# Side-chain swaps in a nanobody designed against an SCP2 domain-containing protein

The target was a bacterial SCP2 domain-containing protein.

Target sequence: MAEVKVKEGEELNGLGVILKETMDKNLQDPGKYRAVEKLNASVVIRETSSRVAVTLHFRRGEIEIQNDAIERPTAYQEAGFENLAYISSGQLSPTWALLTGKMRVRGNLLTLLKISRIMVLKG

Starting nanobody sequence: QLQLVESGGGLVQAGGSMRLSCAASGFTLNGLTGWHRQAPGKQRELVAKIFGSDTEVDDSVKGRFTISRDNTKNTVYLQMNSLKVEDTAVYYCAALANFGTYYTAYWGQGTQVTVSS

In silico complex, binder last:
């Protein structure tokens, strides 16, 4: 089964550890893996109060996570810690978070919708 | 002037059908568009969404509701069949559009659907 690999030489920040754990669990589901399997993109995820960020690299079946934001990612999302936790636990849907302003996004929206399948433990 | 306008709501008997329309002016409905509903005393919930050719409906309405888009009319539809009293709610159309750096949600004013037993 697929897992998210940490960029060589890095020790993930706290946001990265939580995201890797969530994604690794979801990637054990073949349907969720298929949702991102062909994706070729970079995605920055930022927590808004601390400004801590990570970058995910999707390379057609390989997923890598690194600390910090890169410039010019394919897509970008940001939310406060509480909202990221609610999304991860399935208490707040990503669609509803977007529509109510609890999460802000820019760049390729389709990419963000596809990766949402591996960011939420319940669905 | 960016607008979403819902239409098609009203009173319908349980078991009946109704079609809601969401027409956009000022922007094209080519991104994520969805129908939401809010019953009295409840939080607004997603009912159906469409992005490109992909559609999804909530489990509570699966097999009864269908979302579709007509690009020539810049309109998204919600076809509601086999209506139940618990489907009574104000139905809202919402769409994400990007005219700057971040996507912004636009909401219609809502249309009332009342299902009588």
């Amino acid at each position: 089964m697929a897992e998210v690999k940490v960029k060589e030489g890095e020790e993930l920040n706290g946001l990265g550890v939580i995201l890797k754990e969530t994604m690794d669990k979801n990637l054990q589901d073949p349907g969720k893996y298929r949702a991102v399997e062909k994706l070729n993109a970079s995605v920055v995820i930022r927590e808004t109060s601390s400004r801590v960020a990570v970058t995910l690299h999707f390379r057609r079946g390989e997923i890598e996570i690194q600390n910090d934001a890169i410039e010019r990612p394919t897509a970008y999302q940001e939310a406060g810690f509480e909202n990221l936790a609610y999304i991860s636990s399935g208490q707040l849907s990503p669609t509803w978070a977007l529509l109510t302003g609890k999460m802000r996004v820019r760049g390729n929206l389709l990419t963000l919708l596809k990766i949402s399948r591996i960011m939420v433990l319940k669905g | 002037q960016l607008q979403l306008v819902e239409s098609g709501g009203g009173l319908v008997q349980a078991g009946g059908s109704m079609r809601l329309s969401c027409a956009a002016s000022g922007f094209t409905l080519n991104g994520l568009t969805g129908w939401h509903r809010q019953a009295p005393g409840k939080q607004r919930e997603l009912v159906a969404k469409i992005f490109g050719s992909d559609t999804e409906v909530d489990d509570s309405v699966k097999g009864r509701f269908t979302i579709s888009r007509d690009n020539t009319k810049n309109t998204v539809y919600l076809q509601m069949n086999s209506l139940k009293v618990e489907d009574t709610a104000v139905y809202y159309c919402a769409a994400l559009a990007n005219f700057g750096t971040y996507y912004t949600a636009y909401w219609g004013q809502g249309t009332q659907v009342t299902v009588s037993s």

All structures and binding effects described here were predicted by computation, not measured.

## CDR3 and CDR2 against the target's strands and helices

The first mutant carried L96A/Y103L in the binder's CDR3 (numbering is sequential along each chain). L96 had rested against target L98 and L99. Y103 had paired its backbone with target V105, packed against V105, R106 and L109, and hydrogen-bonded to the backbone of G107. Predicted affinity decreased, and the starting design was kept. The mutant could not be placed reliably on the target. Both swaps shrank side chains and probably cost packing, but their effects could not be separated.

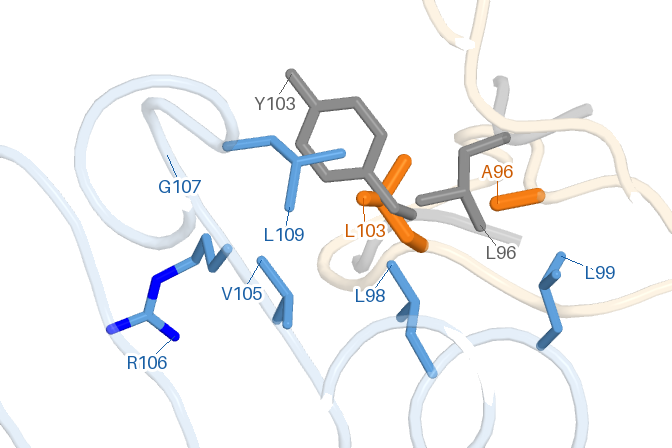
L96A/Y103L near target L98, L99, V105, R106, G107 and L109, with old side chains in gray, new ones in orange and target residues in blue. Each close-up shows one of several predicted models, with close polar atoms joined by dashes; the text follows the consensus of the predictions, so the two can differ.

F51K replaced a CDR2 phenylalanine that lay against the target's helical residues L110 and L113. The mutant was predicted to bind more weakly than the starting design and was dropped. Its binding mode was uncertain, plausibly because leucines offer nothing to compensate for burying a charged amine.

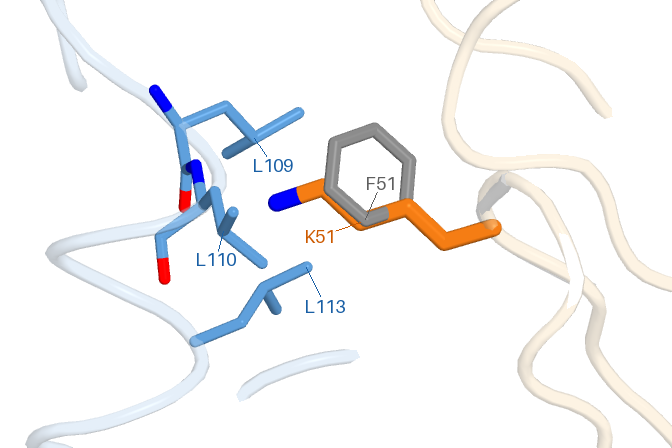
F51K, overlaid on the earlier design's pose, with target L109, L110 and L113.

Y102I changed a CDR3 tyrosine that contacted the target's strand residues Y76, R104, V105 and R106 and hydrogen-bonded to R106. The predicted effect was strongly negative, so the swap was not kept. No dependable model of the complex emerged. A short, branched isoleucine probably could not replace a flat ring, which can lie along arginine side chains and neighboring aromatics.

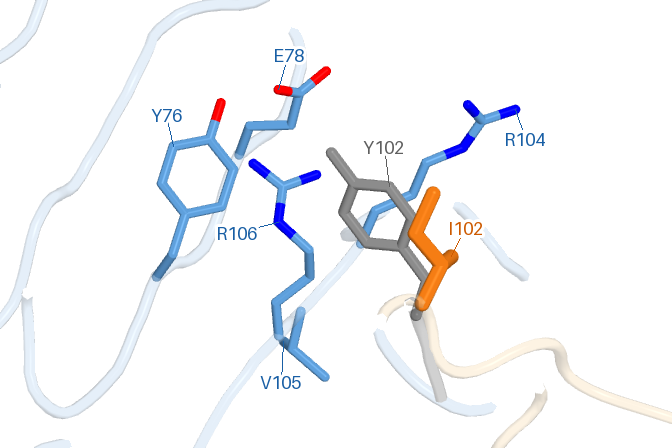
Y102I with target Y76, E78, R104, V105 and R106.

F51L exchanged the CDR2 ring facing target L110 and L113 for an aliphatic side chain. Predicted affinity increased greatly, and this mutant became the best design so far. L51 retained both contacts and also reached target L109. Leucine preserves hydrophobicity, and its smaller, branched shape probably fitted among the target's leucines better than the rigid ring had.

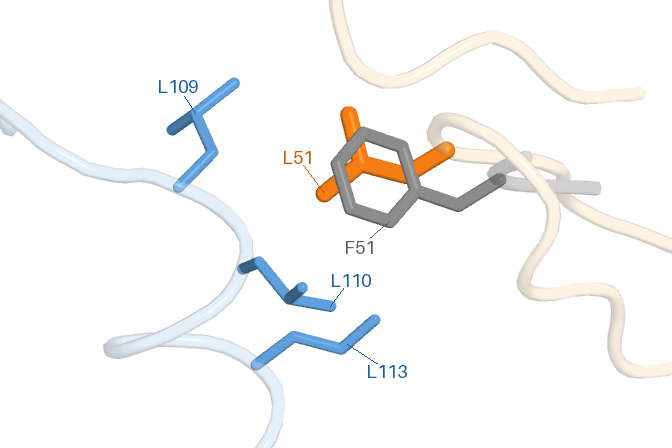
F51L with target L109, L110 and L113.

Y102F/Y103L altered both adjacent CDR3 tyrosines in the F51L design. Y102 had packed against target Y76 and R104 through R106, with a hydrogen bond to R106. Y103 had paired with the backbone of target V105 and touched V105, R106 and L109. The result was a large predicted loss, and both swaps were discarded. The binder's position was poorly defined, and the missing hydroxyl at 102, the missing ring at 103 or both may have been responsible.

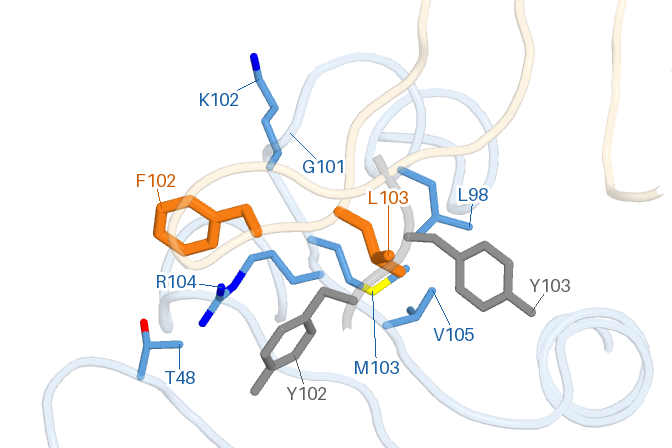
Y102F/Y103L, overlaid on the earlier design's pose, with target T48, L98 and G101 through V105.

Y103F removed only the hydroxyl from the binder tyrosine lying against target V105, R106 and L109. It was predicted to be strongly deleterious, and tyrosine stayed. F103 kept the same packing and the backbone pairing with V105, so the contacts did not explain the loss. A polar role for the hydroxyl was possible, although the starting design's hydrogen bond to target G107 was not seen in the F51L parent.

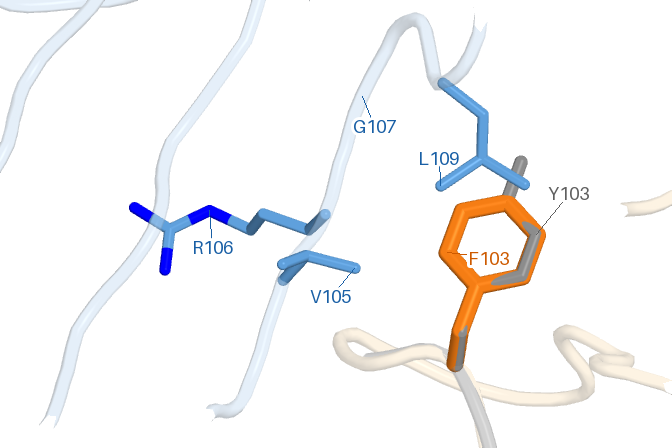
Y103F with target V105, R106, G107 and L109.

L51I/Y103L combined a swap at the CDR2 contact with target L109, L110 and L113 and another at the CDR3 contact with V105, R106 and L109. Predicted affinity fell sharply, leaving F51L as the best design so far. The model gave no trustworthy contacts. Loss of the tyrosine was a plausible cause, given the result for Y103F, but the contribution of isoleucine at 51 remained unknown.

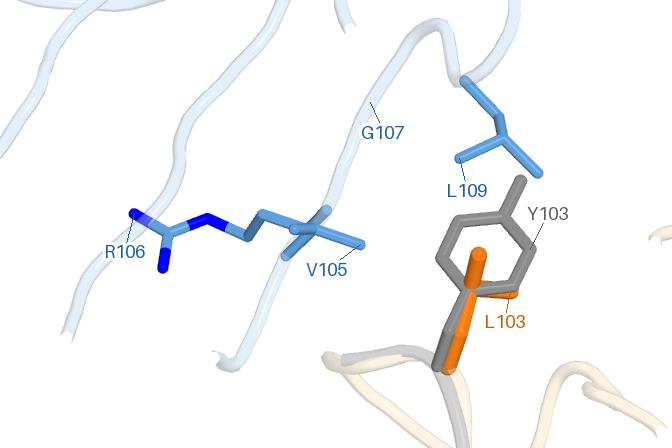
The Y103L swap of L51I/Y103L, with target V105, R106, G107 and L109.

Y102E put a carboxylate in place of the binder ring that contacted target Y76, R104, V105 and R106. Binding was predicted to be much weaker, and the swap was rejected. The mutant had no well-defined placement. Although glutamate might have paired with either arginine, this site appeared to depend more on a broad aromatic surface than on opposite charge.

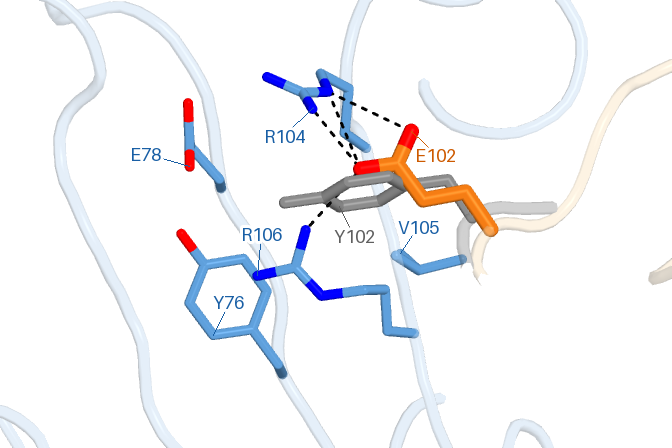
Y102E with target Y76, E78, R104, V105 and R106.

D54Y/Y102W changed a CDR2 aspartate that only grazed target L110 and L113, together with the CDR3 tyrosine on the target's strands. The mutant was predicted to bind more tightly, making F51L/D54Y/Y102W the best design so far. Y54 packed against target L113. W102 lost the hydrogen bond to R106 but kept the tyrosine's packing partners and added target E78. Either larger side chain may have helped by burying more surface, and this mutant could not apportion the gain.

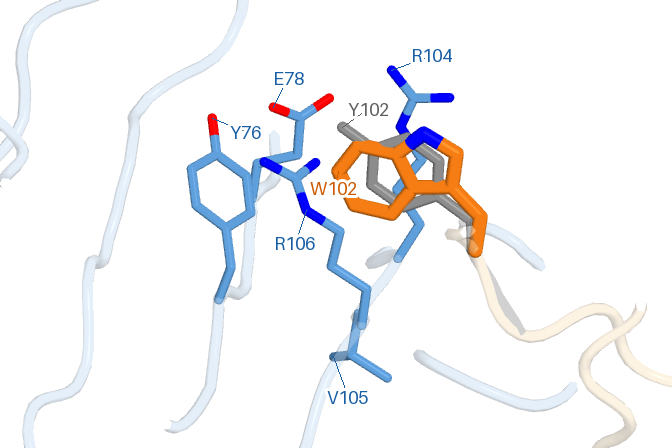
The Y102W swap of D54Y/Y102W, with target Y76, E78, R104, V105 and R106.

## CDR3 along the target's R104–R106 strand

W102Y/Y103F restored tyrosine where the binder's tryptophan covered target Y76, E78 and R104 through R106, and removed the hydroxyl from its neighbor on V105, R106 and L109. A large predicted loss followed, and neither swap was retained. Y102 regained the hydrogen bond to R106 but no longer reached E78, while F103 kept its predecessor's contacts. Since Y103F alone had been very costly, it probably accounted for much of the effect.

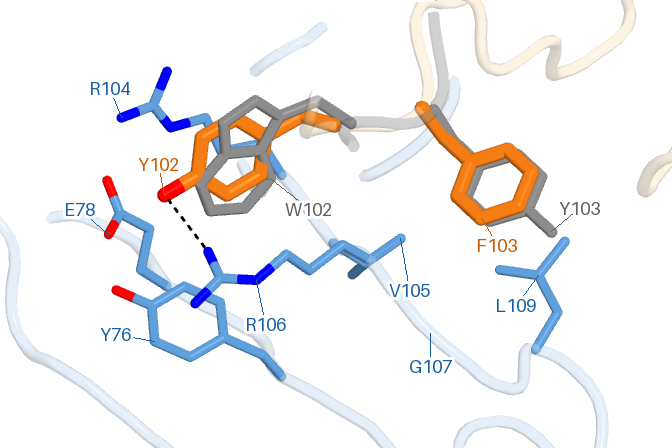
W102Y/Y103F with target Y76, E78, R104 through G107, and L109.

T101L/W102E replaced a CDR3 threonine that by then only brushed target V105 and R106, along with the tryptophan spread across the target's strands. The pair was predicted to be highly deleterious and was set aside. The complex could not be modelled with confidence. The outcome echoed Y102E, suggesting again that glutamate could not stand in for a ring, although L101 may also have contributed.

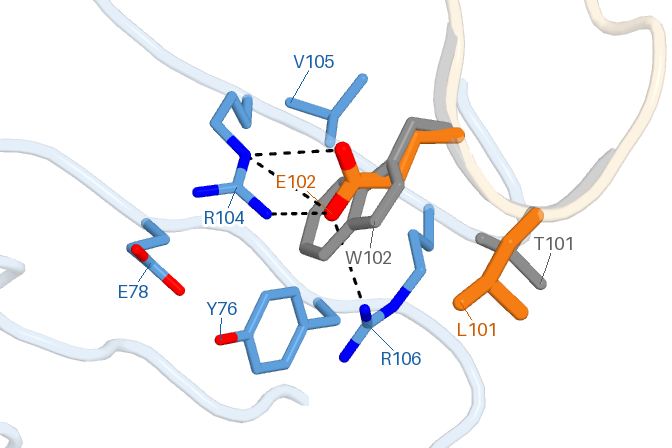
T101L/W102E with target Y76, E78, R104, V105 and R106.

Y103V shortened the binder residue that paired with the backbone of target V105 and packed against V105, R106 and L109. Predicted affinity decreased steeply, so Y103 was kept. V103 preserved the backbone pairing and the V105 contact but reached neither R106 nor L109, and binder W102 lost its contact with target E78. Backbone pairing apparently needed the support of a side chain long enough to span the target's strand and helix.

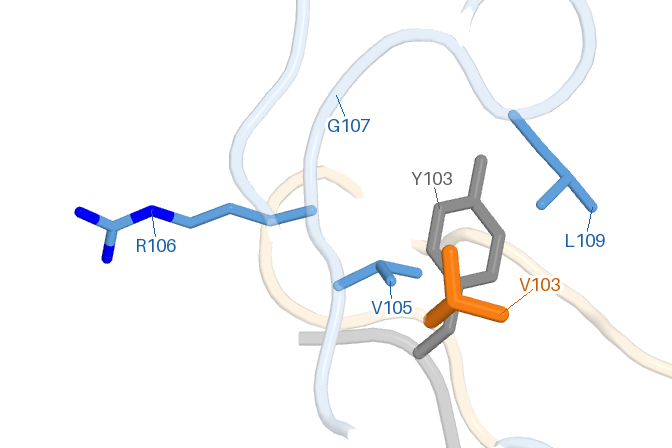
Y103V with target V105, R106, G107 and L109.

W102F placed a smaller ring at the binder position contacting target Y76, E78, R104, V105 and R106. The predicted effect was negative, and tryptophan remained. F102 held all of those contacts except E78. Its aromatic face probably preserved much of the interaction while covering less of the surface than the indole had.

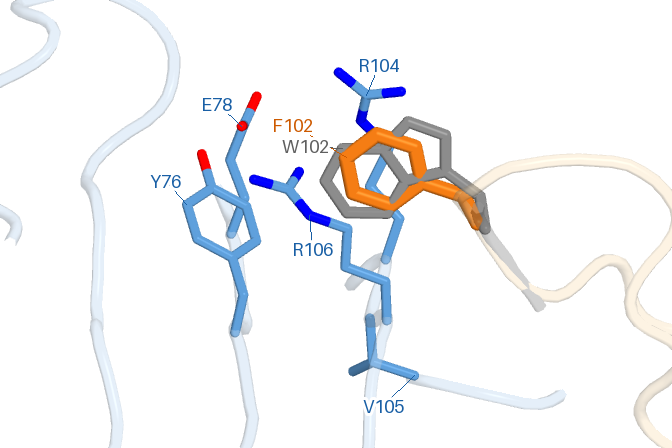
W102F with target Y76, E78, R104, V105 and R106.

T101I made a larger, nonpolar residue of the CDR3 threonine in marginal contact with target V105 and R106. The mutant was predicted to bind far more weakly and was not carried forward. I101 packed against R106, but the binder shifted on the target. The added bulk or the lost hydroxyl may have disturbed the loop's seating, at a cost that outweighed the closer contact.

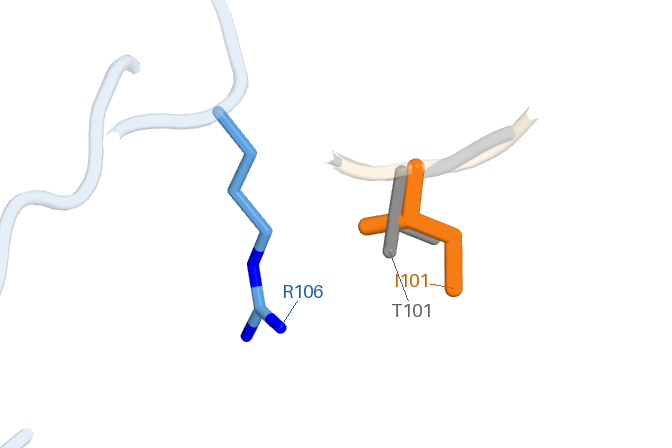
T101I with target R106.

N98R/W102F changed a CDR3 asparagine that had no persistent target contact, as well as the tryptophan over target Y76, E78 and R104 through R106. Predicted affinity decreased, and the best design so far was unchanged. R98 found no lasting partner, F102 touched the same residues as tryptophan, including E78, and binder Y54 gained target L110. These contacts did not explain the decrease. Its resemblance to that of W102F alone pointed to the smaller ring, whether or not E78 was reached.

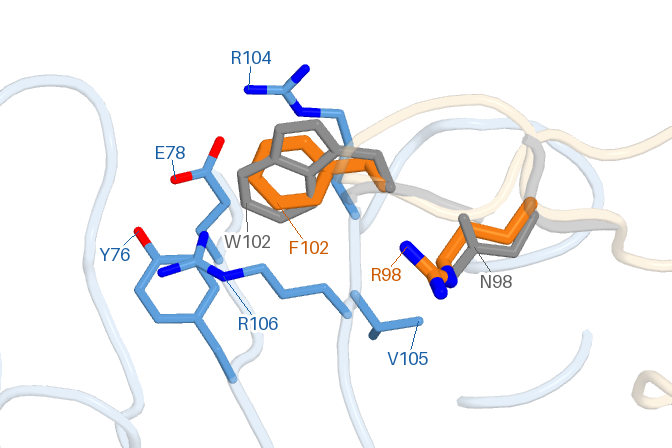
N98R/W102F with target Y76, E78, R104, V105 and R106.

## The CDR3 flanks, CDR2 and the target's T95–L99 helix

A105G removed the CDR3 methyl group that sat against target L99. The predicted effect was strongly negative, and alanine was retained. G105 made only glancing contact with L99. In addition, binder W107 lost its hydrogen bond to the L99 backbone, and binder Y103 no longer packed against target R106. Besides leaving a small gap, glycine probably loosened the backbone that positioned these neighbors.

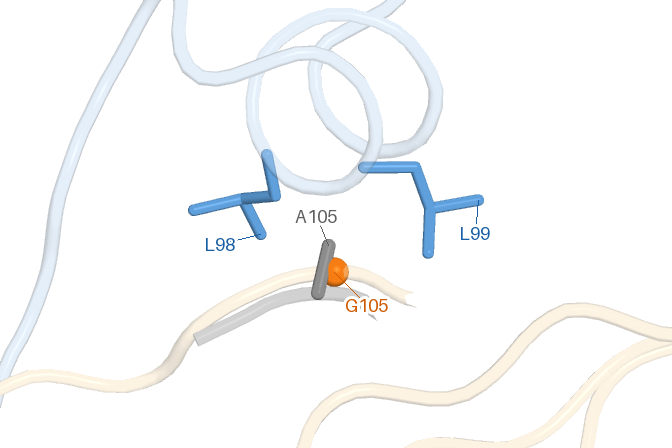
A105G with target L98 and L99.

A97V enlarged a CDR3 alanine that made no consistent contact with the target. The swap was predicted to be beneficial and was added to the best design so far. V97 also stayed out of steady contact, while binder Y54 gained target L110. That contact had appeared in the unfavorable N98R/W102F mutant too, so it was not a sufficient explanation. The β-branched valine may have acted indirectly by steadying the loop.

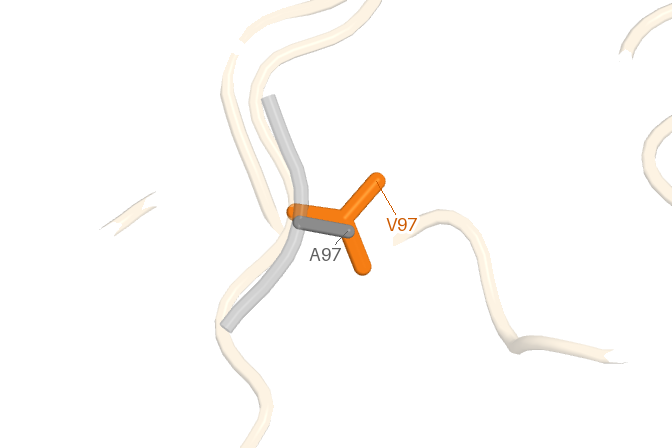
A97V, with no target residue close enough to be drawn.

K49Y replaced the CDR2 lysine that hydrogen-bonded to target T95. It produced a large predicted loss and was not adopted. Y49 only skimmed target T95 and L113, and the hydrogen bond was gone. The flexible lysine could probably bring its amine to the threonine in a way that the rigid ring could not reproduce with its hydroxyl.

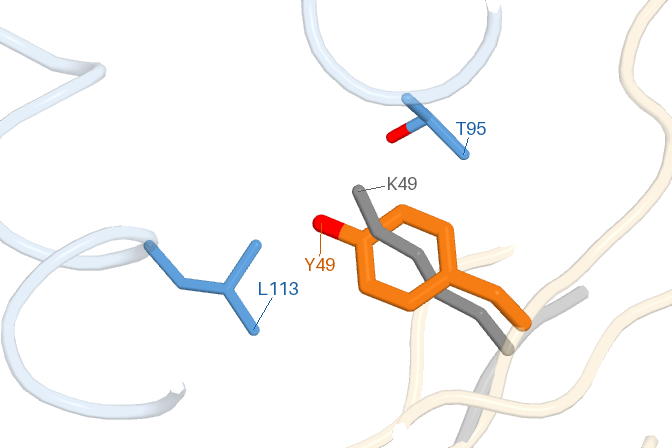
K49Y with target T95 and L113.

## The whole interface

The best design overall was F51L/D54Y/A97V/Y102W. It was predicted to bind much more tightly than the starting nanobody, and its interface was modelled with confidence.

Final nanobody sequence: QLQLVESGGGLVQAGGSMRLSCAASGFTLNGLTGWHRQAPGKQRELVAKILGSYTEVDDSVKGRFTISRDNTKNTVYLQMNSLKVEDTAVYYCAALVNFGTWYTAYWGQGTQVTVSS

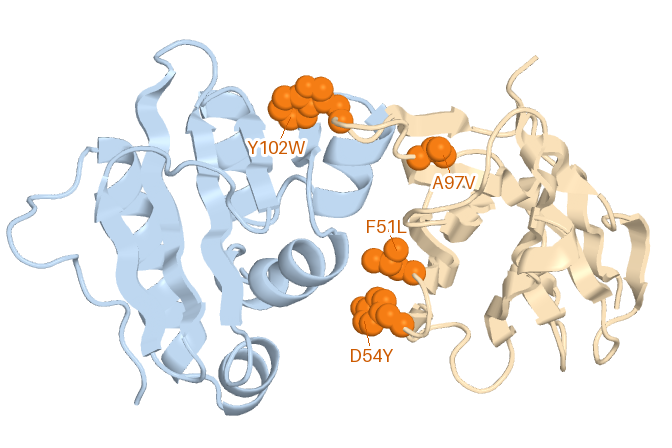
The final complex, with the target in pale blue, the binder in pale orange and side chains that differ from the start as orange spheres.

On the target's strands, the predictions favored two adjacent aromatic residues in CDR3. Binder position 102 suited a broad ring over target Y76, E78 and R104 through R106, with tryptophan preferred to phenylalanine. Position 103 called for tyrosine, which in the final model paired with the backbone of target V105, packed against V105, R106 and L109, and hydrogen-bonded to the G107 backbone.

On the target's helices, the predictions favored closely fitted hydrophobic side chains. Leucine at binder position 51 met target L109, L110 and L113, with binder Y54 and L32 also touching that patch. Target L99 was surrounded by binder A94, L96, A105 and W107, and target W96 by the framework residues H36, R44 and W107, although among these two groups only A105 was varied alone. Lysine at binder position 49 supplied a hydrogen bond to target T95, and valine was preferred to alanine at 97, away from direct contact.

The swaps to avoid in the binder, according to the predictions, were lysine at 51, isoleucine or glutamate at 102, glycine at 105, isoleucine at 101, tyrosine at 49, and every tested replacement of Y103, even phenylalanine.